# Substitutions in a minibinder against a Bacteroidota sigma factor

A helix-borne tyrosine, able to offer both an aromatic face and a hydrogen-bonding hydroxyl, was the most distinctive residue of this site. The target was an RNA polymerase sigma factor from Bacteroidota, possibly a single domain of it, and the binder was 63 residues long.

Target sequence: MAIRDNDIDAILIERVKEGDEKAFVQLVDKYKDLSLSLAHSIMKDRDKAEDVLQDAFIKVYEKAGSFKHQSAFSSWLYRIVVNTAYNALKKERKYREMDDFTLEGKGIENPPDSDKIRDGDRKKYIVMALERLRPDEALVLRLHYLCGYTIPEIHEITGFGNSKIKVDLHRGRGHMEEVLTDLLGDHVKDLL

Starting binder: MPRRPNPFPQSEEEFREALRAALLNVIDEAEEEGLSEEETRLVLLMVVGMFPDREDVERLARR

Co-folded model of the target and the binder:
């Protein structure tokens, strides 16, 4: 089954190329919540994440003509968001190093951030869902997506066959969605 | 070639670089394997929410 949201996005981005601002607003509304979460995970500051999000969508609007449909629009957008956040973080680092060298070693303190409450709620439900998966599924998801291990490396770590790892990754992704839907019902969208 | 997130970041900057690598790996996989939009969103949210705790899994896996 083809990805239907990619088809809708492809239509909308072509309209954006033609100057259709309503199509652009639709794309922003669809993606703003996850995009903000991605930016916030890097920036650790709500106001900075909102600035990054604004900059990222400005880039999407300006670069719409260069989107060639070689990937899903969502992937292209998320890459812009992640890279925009990271570049903003590196720019802040350079300012601190240039303006106040003696504070470099003291910059490891965690700032106060009220967004920890929202991260805690999201983490709580993700942990509950992972605990409801089969243990092998939860393990390969963590090793692959959180630690970056390839399937051969997971084989070396766990002893699982390559086919089993592929099946467990696939089933684990599907079961996470089912379990979160079962836990939250209509409220699953509030997490996503 | 997949990006291996730094498993033992020693600074906030190293942690954020490792997180960026993990997020970009998901995006690359979604493009290459054709993950659905819902699968992609879910895995990205999993990384965002669980990345601080990945060291415990890594430590156990290397045991």
């Amino acid at each position: 089954m083809a990805i239907r949201d990619n088809d809708i996005d492809a239509i909308l981005i072509e309209r954006v190329k033609e100057g259709d601002e309503k199509a652009f607003v639709q794309l922003v509304d669809k993606y703003k919540d996850l995009s903000l979460s991605l930016a916030h995970s890097i920036m650790k500051d709500r106001d900075k994440a909102e600035d990054v999000l604004q900059d990222a969508f400005i880039k999407v609007y300006e670069k719409a003509g260069s989107f060639k449909h070689q990937s899903a629009f969502s992937s292209w957008l998320y890459r812009i968001v992640v890279n925009t956040a990271y570049n903003a973080l590196k720019k802040e680092r350079k300012y601190r190093e240039m303006d106040d060298f003696t504070l470099e070693g003291k910059g490891i303190e965690n700032p106060p951030d009220s967004d920890k409450i929202r991260d805690g709620d999201r983490k709580k439900y993700i942990v509950m869902a992972l605990e409801r998966l089969r243990p092998d599924e939860a393990l390969v998801l963590r090793l692959h997506y959180l630690c970056g291990y390839t399937i051969p490396e997971i084989h070396e770590i766990t002893g699982f066959g390559n086919s089993k790892i592929k099946v467990d990754l696939h089933r684990g992704r599907g079961h996470m969605e089912e379990v979160l839907t079962d836990l939250l019902g209509d409220h699953v969208k509030d997490l996503l | 070639m997949p990006r291996r997130p730094n498993p033992f970041p020693q600074s906030e900057e190293e942690f954020r670089e490792a997180l960026r690598a993990a997020l970009l790996n998901v995006i690359d996989e979604a493009e290459e394997e054709g993950l659905s939009e819902e699968e992609t969103r879910l895995v990205l949210l999993m990384v965002v929410g669980m990345f601080p705790d990945r060291e415990d899994v890594e430590r156990l896996a290397r045991r």

That tyrosine, the target's Y145, lay among leucines and charged side chains, facing the binder's first two helices. All structures and outcomes here were computed, by comparing predicted interfaces, and none was measured. Each step made substitutions in the baseline, the best binder so far, and was judged against it.

## 1. L23A+M50I

Binder L23, in helix 1, had no stable contact, while M50, in helix 2, rested on the target's L130, R142 and L146. The pair came out behind in the prediction. I50 kept those partners and A23 gained none, but the binder shifted. A shortened side chain at 23 or a stiffer, branched one at 50 could have been responsible.

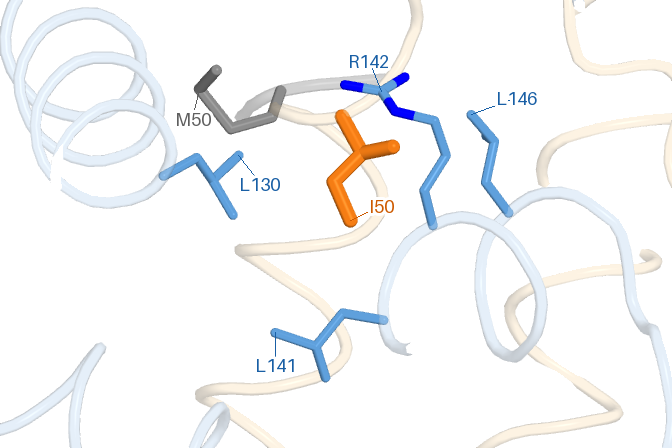
M50I near target L130, L141, R142 and L146, with the old side chain gray, the new one orange and the target's residues blue. Throughout, dashed lines are the polar contacts of just the one model drawn; the text goes by what most predictions agree on, which may be fewer bonds.

## 2. P5E

P5, in the binder's N-terminal loop, lay against target C147. With glutamate there, computed binding went down. E5 only grazed target N6, S74 and C147, and neighboring R4 lost target Y149 and its salt bridge to E153, although helix 2 added contacts. Proline's rigidity had probably held the loop in place.

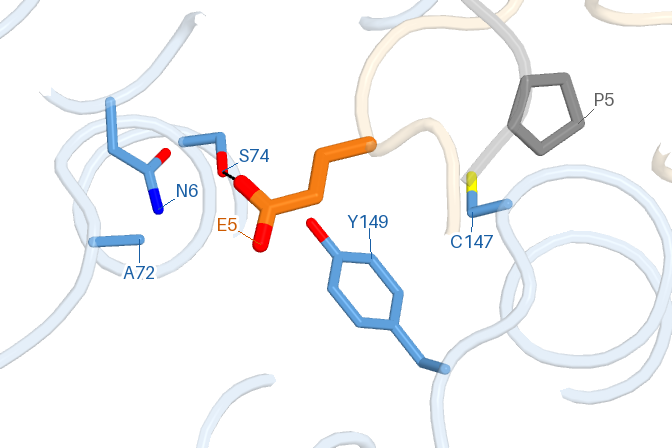
P5E with target N6, S74, C147 and Y149.

## 3. R20L

R20, in binder helix 1, made no lasting contact with the target. Leucine was predicted to impair binding severely, and the complex could no longer be placed reliably. The contacts did not explain this.

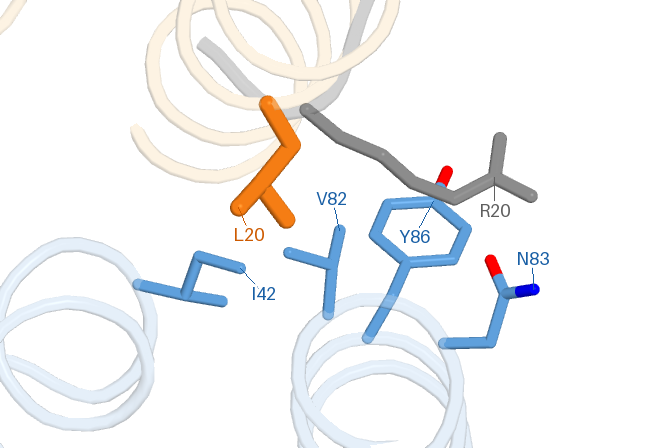
R20L with target I42, V82, N83 and Y86.

## 4. R3N+L45M

Binder R3, in the N-terminal loop, brushed target G148, and L45, in helix 2, sat on target L191 and L192. Computed binding fell sharply. N3 found no partner, M45 left L191 to touch target L34, S37, R122 and L192, and binder M50 lost target L130 as the pose moved. Flexible methionine may have seated the helix differently, though its effect was not isolated.

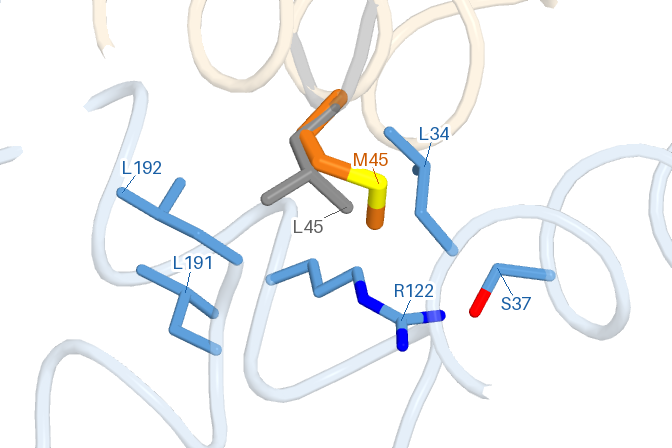
L45M with target L34, S37, R122, L191 and L192.

## 5. E37Y+V47Y

Both positions lay in binder helix 2, where E37 had no regular partner and V47 just reached target Y145. This variant came out far behind in the prediction, with no dependable binding pose. A large ring at 47 may have crowded Y145, but either tyrosine could have been the cause.

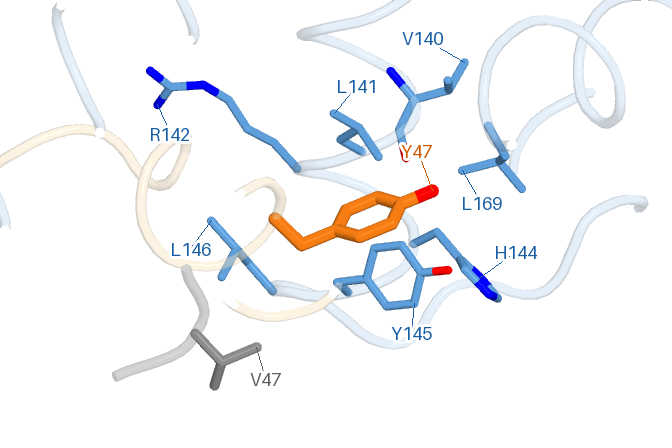
V47Y with target L141, R142, H144, Y145 and L146.

## 6. I27S+E37L

Neither I27, in binder helix 1, nor E37, in helix 2, touched the target consistently. Together the substitutions were predicted to improve binding, and they entered the baseline. The new residues also stayed clear of the target, but the pose shifted and binder L45 traded target L192 for I126. The benefit was presumably indirect and could not be assigned to either one.

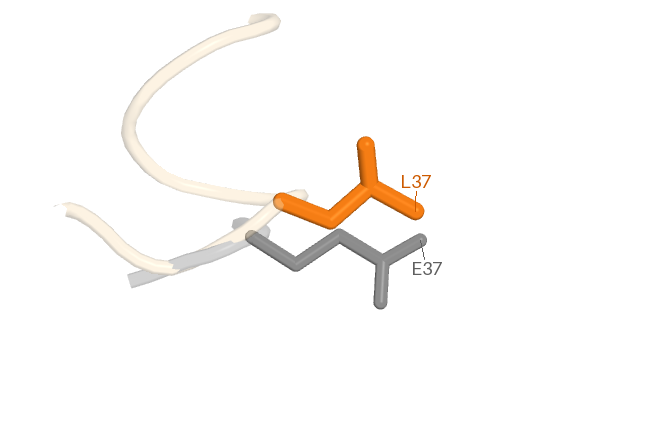
E37L, with no target residue close enough to draw.

## 7. R4H+F8K

In the binder's N-terminal loop, R4 lay on target Y149 and formed a salt bridge with E153, while F8 covered target D33, L34 and S37. Computed binding dropped steeply. H4 merely skimmed target C147 and G148, K8 had no stable contact, and binder P2 and P7 lost their partners in a shifted pose. Removing both a charge pair and an aromatic anchor probably released the loop.

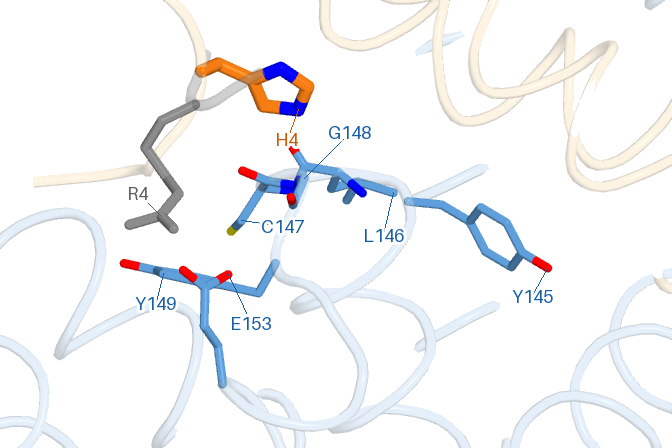
R4H with target C147, G148, Y149 and E153.

## 8. P7W+F8H

Binder P7 nestled against target L34 and L146, next to F8 on its D33, L34 and S37 patch. The variant came out behind in the prediction. Neither new ring held on to the target, the pose moved, and binder P2 and P5 lost target T150 and C147. The loop seemed to need a particular shape, which other rings did not supply.

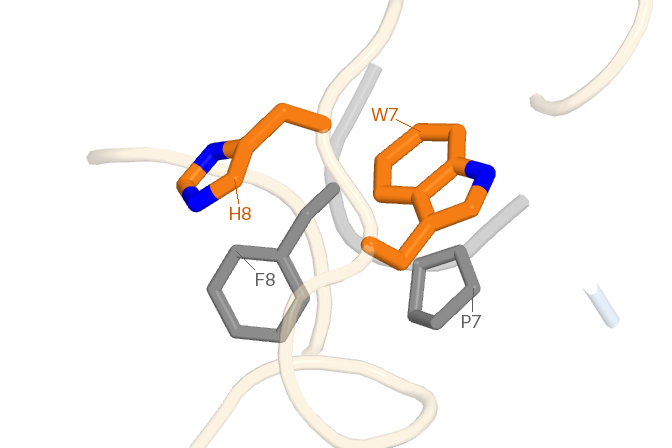
P7W+F8H, with no target residue close enough to draw.

## 9. F51L

F51, in the loop after binder helix 2, leaned on target L146 and made a backbone hydrogen bond to K123. Leucine was predicted to impair binding. Both interactions survived, binder D56 gained a salt bridge to K123, and L45 moved from target I126 back to L192. The contacts gave no clear reason, though a smaller side chain may have covered L146 less fully.

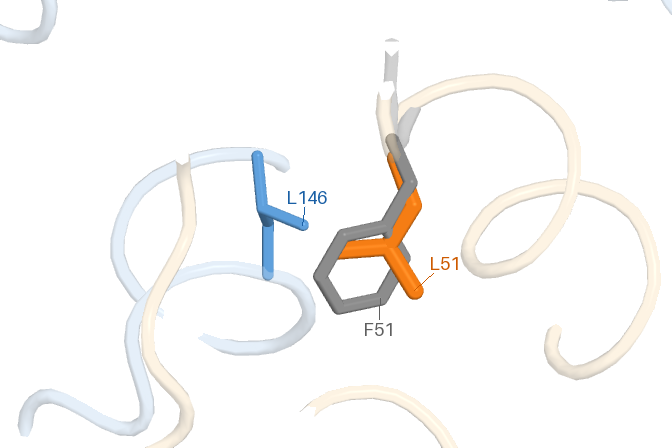
F51L with target L146.

## 10. P2R+M46Q

Binder P2 touched target T150 from the N-terminal loop, and M46, in helix 2, sat among target L130, L141, Y145 and M176. Computed binding went down a long way, and no reliable pose emerged. Burying a polar amide in that hydrophobic pocket was a plausible cause, although P2R was not tested separately.

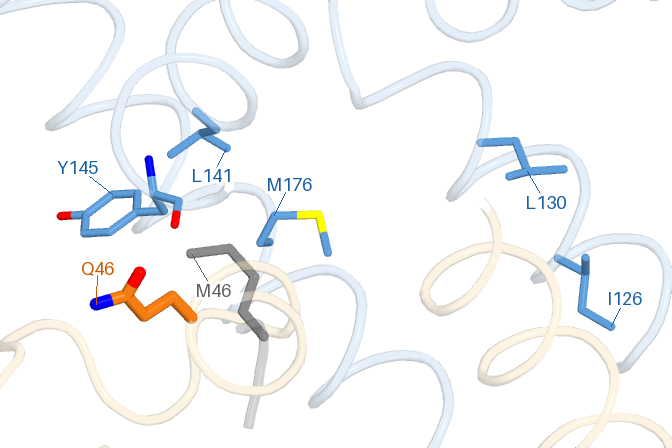
M46Q with target I126, L130, L141, Y145 and M176.

## 11. E29D+D53E

From binder helix 1, E29 hydrogen-bonded to target H144 and Y145, pressed against Y145 and formed a salt bridge with R173. D53, in the loop after helix 2, touched target K123. Although both charges were conserved, the pair came out well behind in the prediction. D29 kept the H144 and Y145 contacts but lost the bridge, probably for lack of reach. E53 left K123 and only grazed target D119 and R122, which may also have mattered.

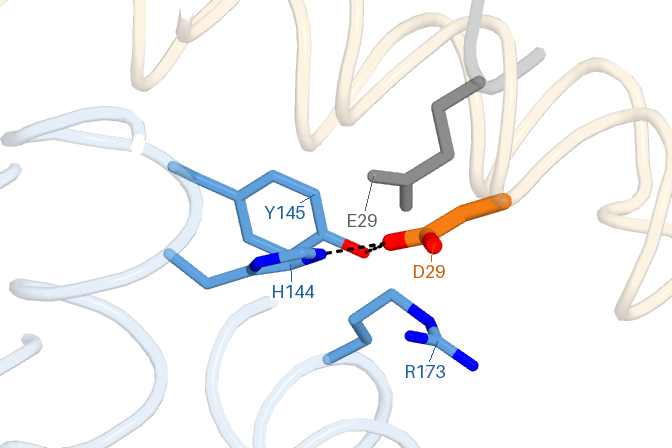
E29D with target H144, Y145 and R173.

## 12. L42W+F51I

Binder L42, in helix 2, lay on target M176, E177 and L192, and F51 met target L146 and K123. The substitutions were predicted to impair binding greatly. W42 hydrogen-bonded to E177 and reached target L180 and V188, but left M176. I51 lost L146, and binder E39 lost its salt bridge to target R173. The added contacts apparently did not make up for those displaced.

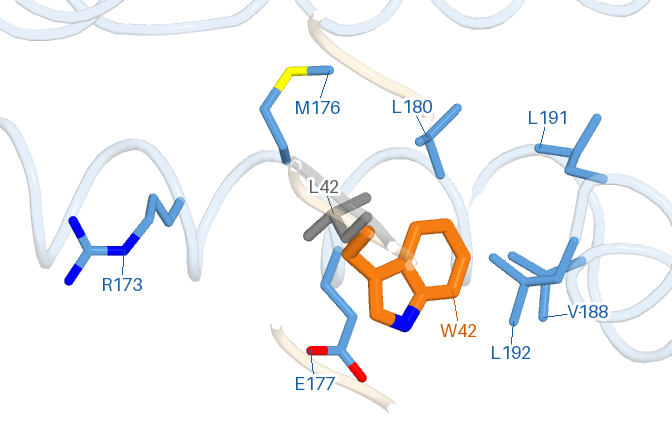
L42W with target M176, E177, L180, V188 and L192.

## 13. L35W

L35, in the loop between binder helices 1 and 2, only just reached target R173. With tryptophan, computed binding went up, and the substitution joined the baseline. W35 lay against both target Y145 and R173 without disturbing other contacts. Its broad indole ring suited an aromatic neighbor and the flat face of an arginine, and probably covered surface that leucine had left open.

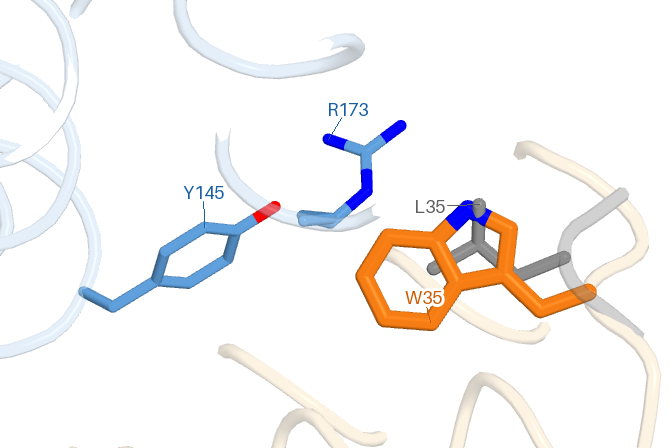
L35W with target Y145 and R173.

## 14. W35L+L42F

Binder W35 rested on target Y145 and R173, and L42 on target M176 and E177. This combination came out behind in the prediction. L35 again made only glancing contact with R173, while F42 left M176 and touched target E177, L180, V188 and L192. Undoing step 13 could have explained the decline alone, so the effect of phenylalanine remained uncertain.

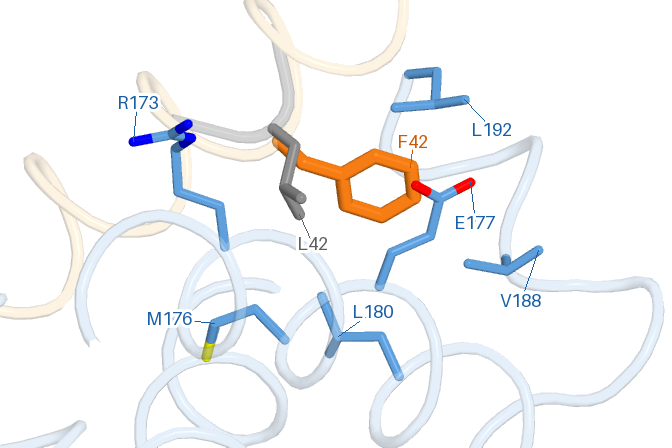
L42F with target M176, E177, L180, V188 and L192.

## 15. F8M+L45W

Binder F8 covered target D33, L34 and S37, and L45 met target L191 and L192. Computed binding fell heavily. M8 did not hold the patch. W45 spread over target R122, I126, L180 and L191 and hydrogen-bonded to the L191 backbone, but binder M46 and M50 both lost target L141, and P7 lost L146. The bulky ring may have levered helix 2 out of position while the loop loosened.

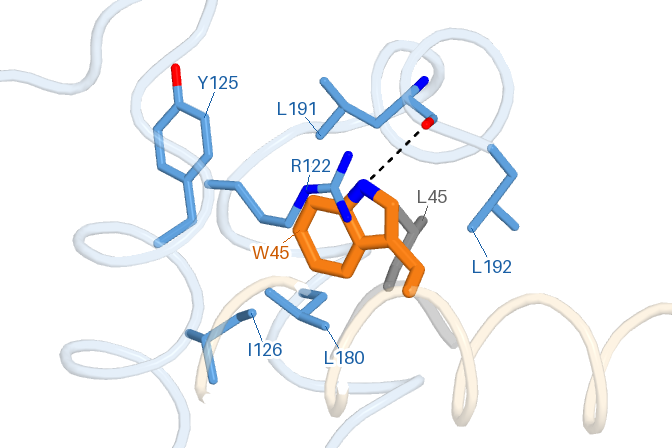
L45W with target R122, I126, L180, L191 and L192.

## 16. L42M+V43D

In binder helix 2, L42 touched target M176 and E177, and V43 sat against target Y145 and R173. A large impairment of binding was predicted. M42 traded M176 for target L180. D43 kept both partners and added a hydrogen bond to Y145, but binder E29 lost its salt bridge to R173. A partly buried carboxylate so near E29 may have cost more than the new bond returned.

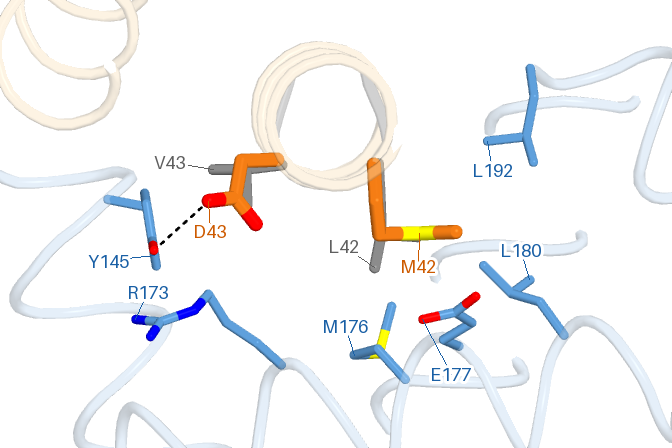
L42M+V43D with target Y145, R173, M176, E177 and L180.

## 17. E12L+W35L

E12, in binder helix 1, had no stable target contact, whereas W35 lay on target Y145 and R173. The variant came out far behind in the prediction. L12 found no partner, and L35 scarcely reached R173. Losing the indole probably accounted for part of the drop, and the contacts did not explain any further cost from E12L.

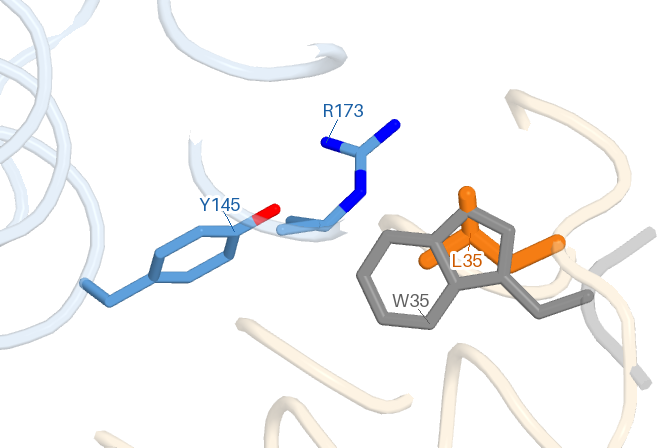
W35L with target Y145 and R173.

## 18. E29R+D53Q

Binder E29 linked target H144, Y145 and R173, and D53 touched target K123. Computed binding went down markedly. Q53 stayed on K123, but R29 gave up Y145 and the salt bridge, bonding instead to the backbone of target H144 and G148. Binder W35 lost R173, and P5 and P7 lost contacts too. A positive charge near R173 probably disrupted the cluster, though D53Q may have contributed.

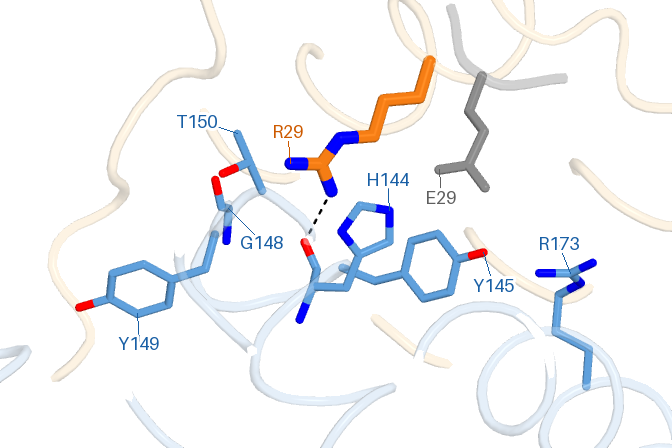
E29R with target H144, Y145, G148 and R173.

## The best design

The best binder carried I27S+L35W+E37L, from steps 6 and 13. It came out far ahead of the start in the prediction, with a confidently modelled interface.

Final binder: MPRRPNPFPQSEEEFREALRAALLNVSDEAEEEGWSLEETRLVLLMVVGMFPDREDVERLARR

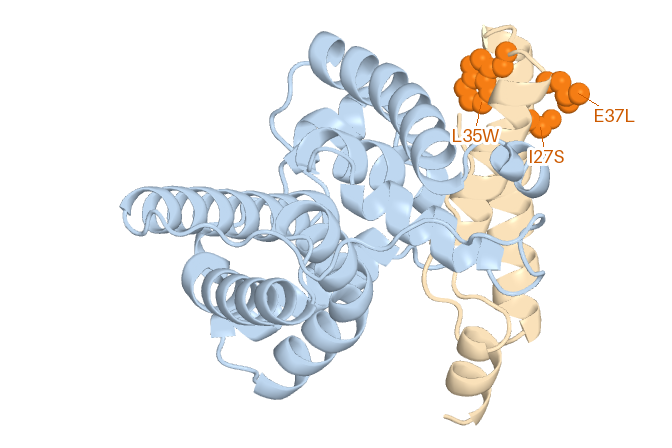
The whole final complex, with the target pale blue, the binder pale orange and the side chains that differ from the start as orange spheres.

## What the target wanted

The predictions favored a binder that enclosed target Y145 and R173, using glutamate at 29 for hydrogen bonds and a salt bridge, a broad aromatic at 35 and a small nonpolar residue at 43. Tryptophan at 35 was the only gain traced to a single substitution.

Along binder helix 2, they favored leucines at 42 and 45, facing target M176 and the C-terminal leucines, and methionines at 46 and 50, facing the hydrophobic surface around target L130 and L141. Binder F51 and D53 continued the interface toward target K123. In the N-terminal loop, the preferred residues were arginine at 4 for target E153, prolines at 5 and 7, and phenylalanine at 8 for the patch around target L34.

The predictions argued against shortening or reversing the acid at binder position 29, putting polar groups at 43 or 46, adding bulk at 42, 45 or 47, and replacing the loop's prolines. Most of those warnings rested on paired substitutions and remained inferences. Positions without target contacts were not safe to change freely, since computed binding moved in both directions when they were altered.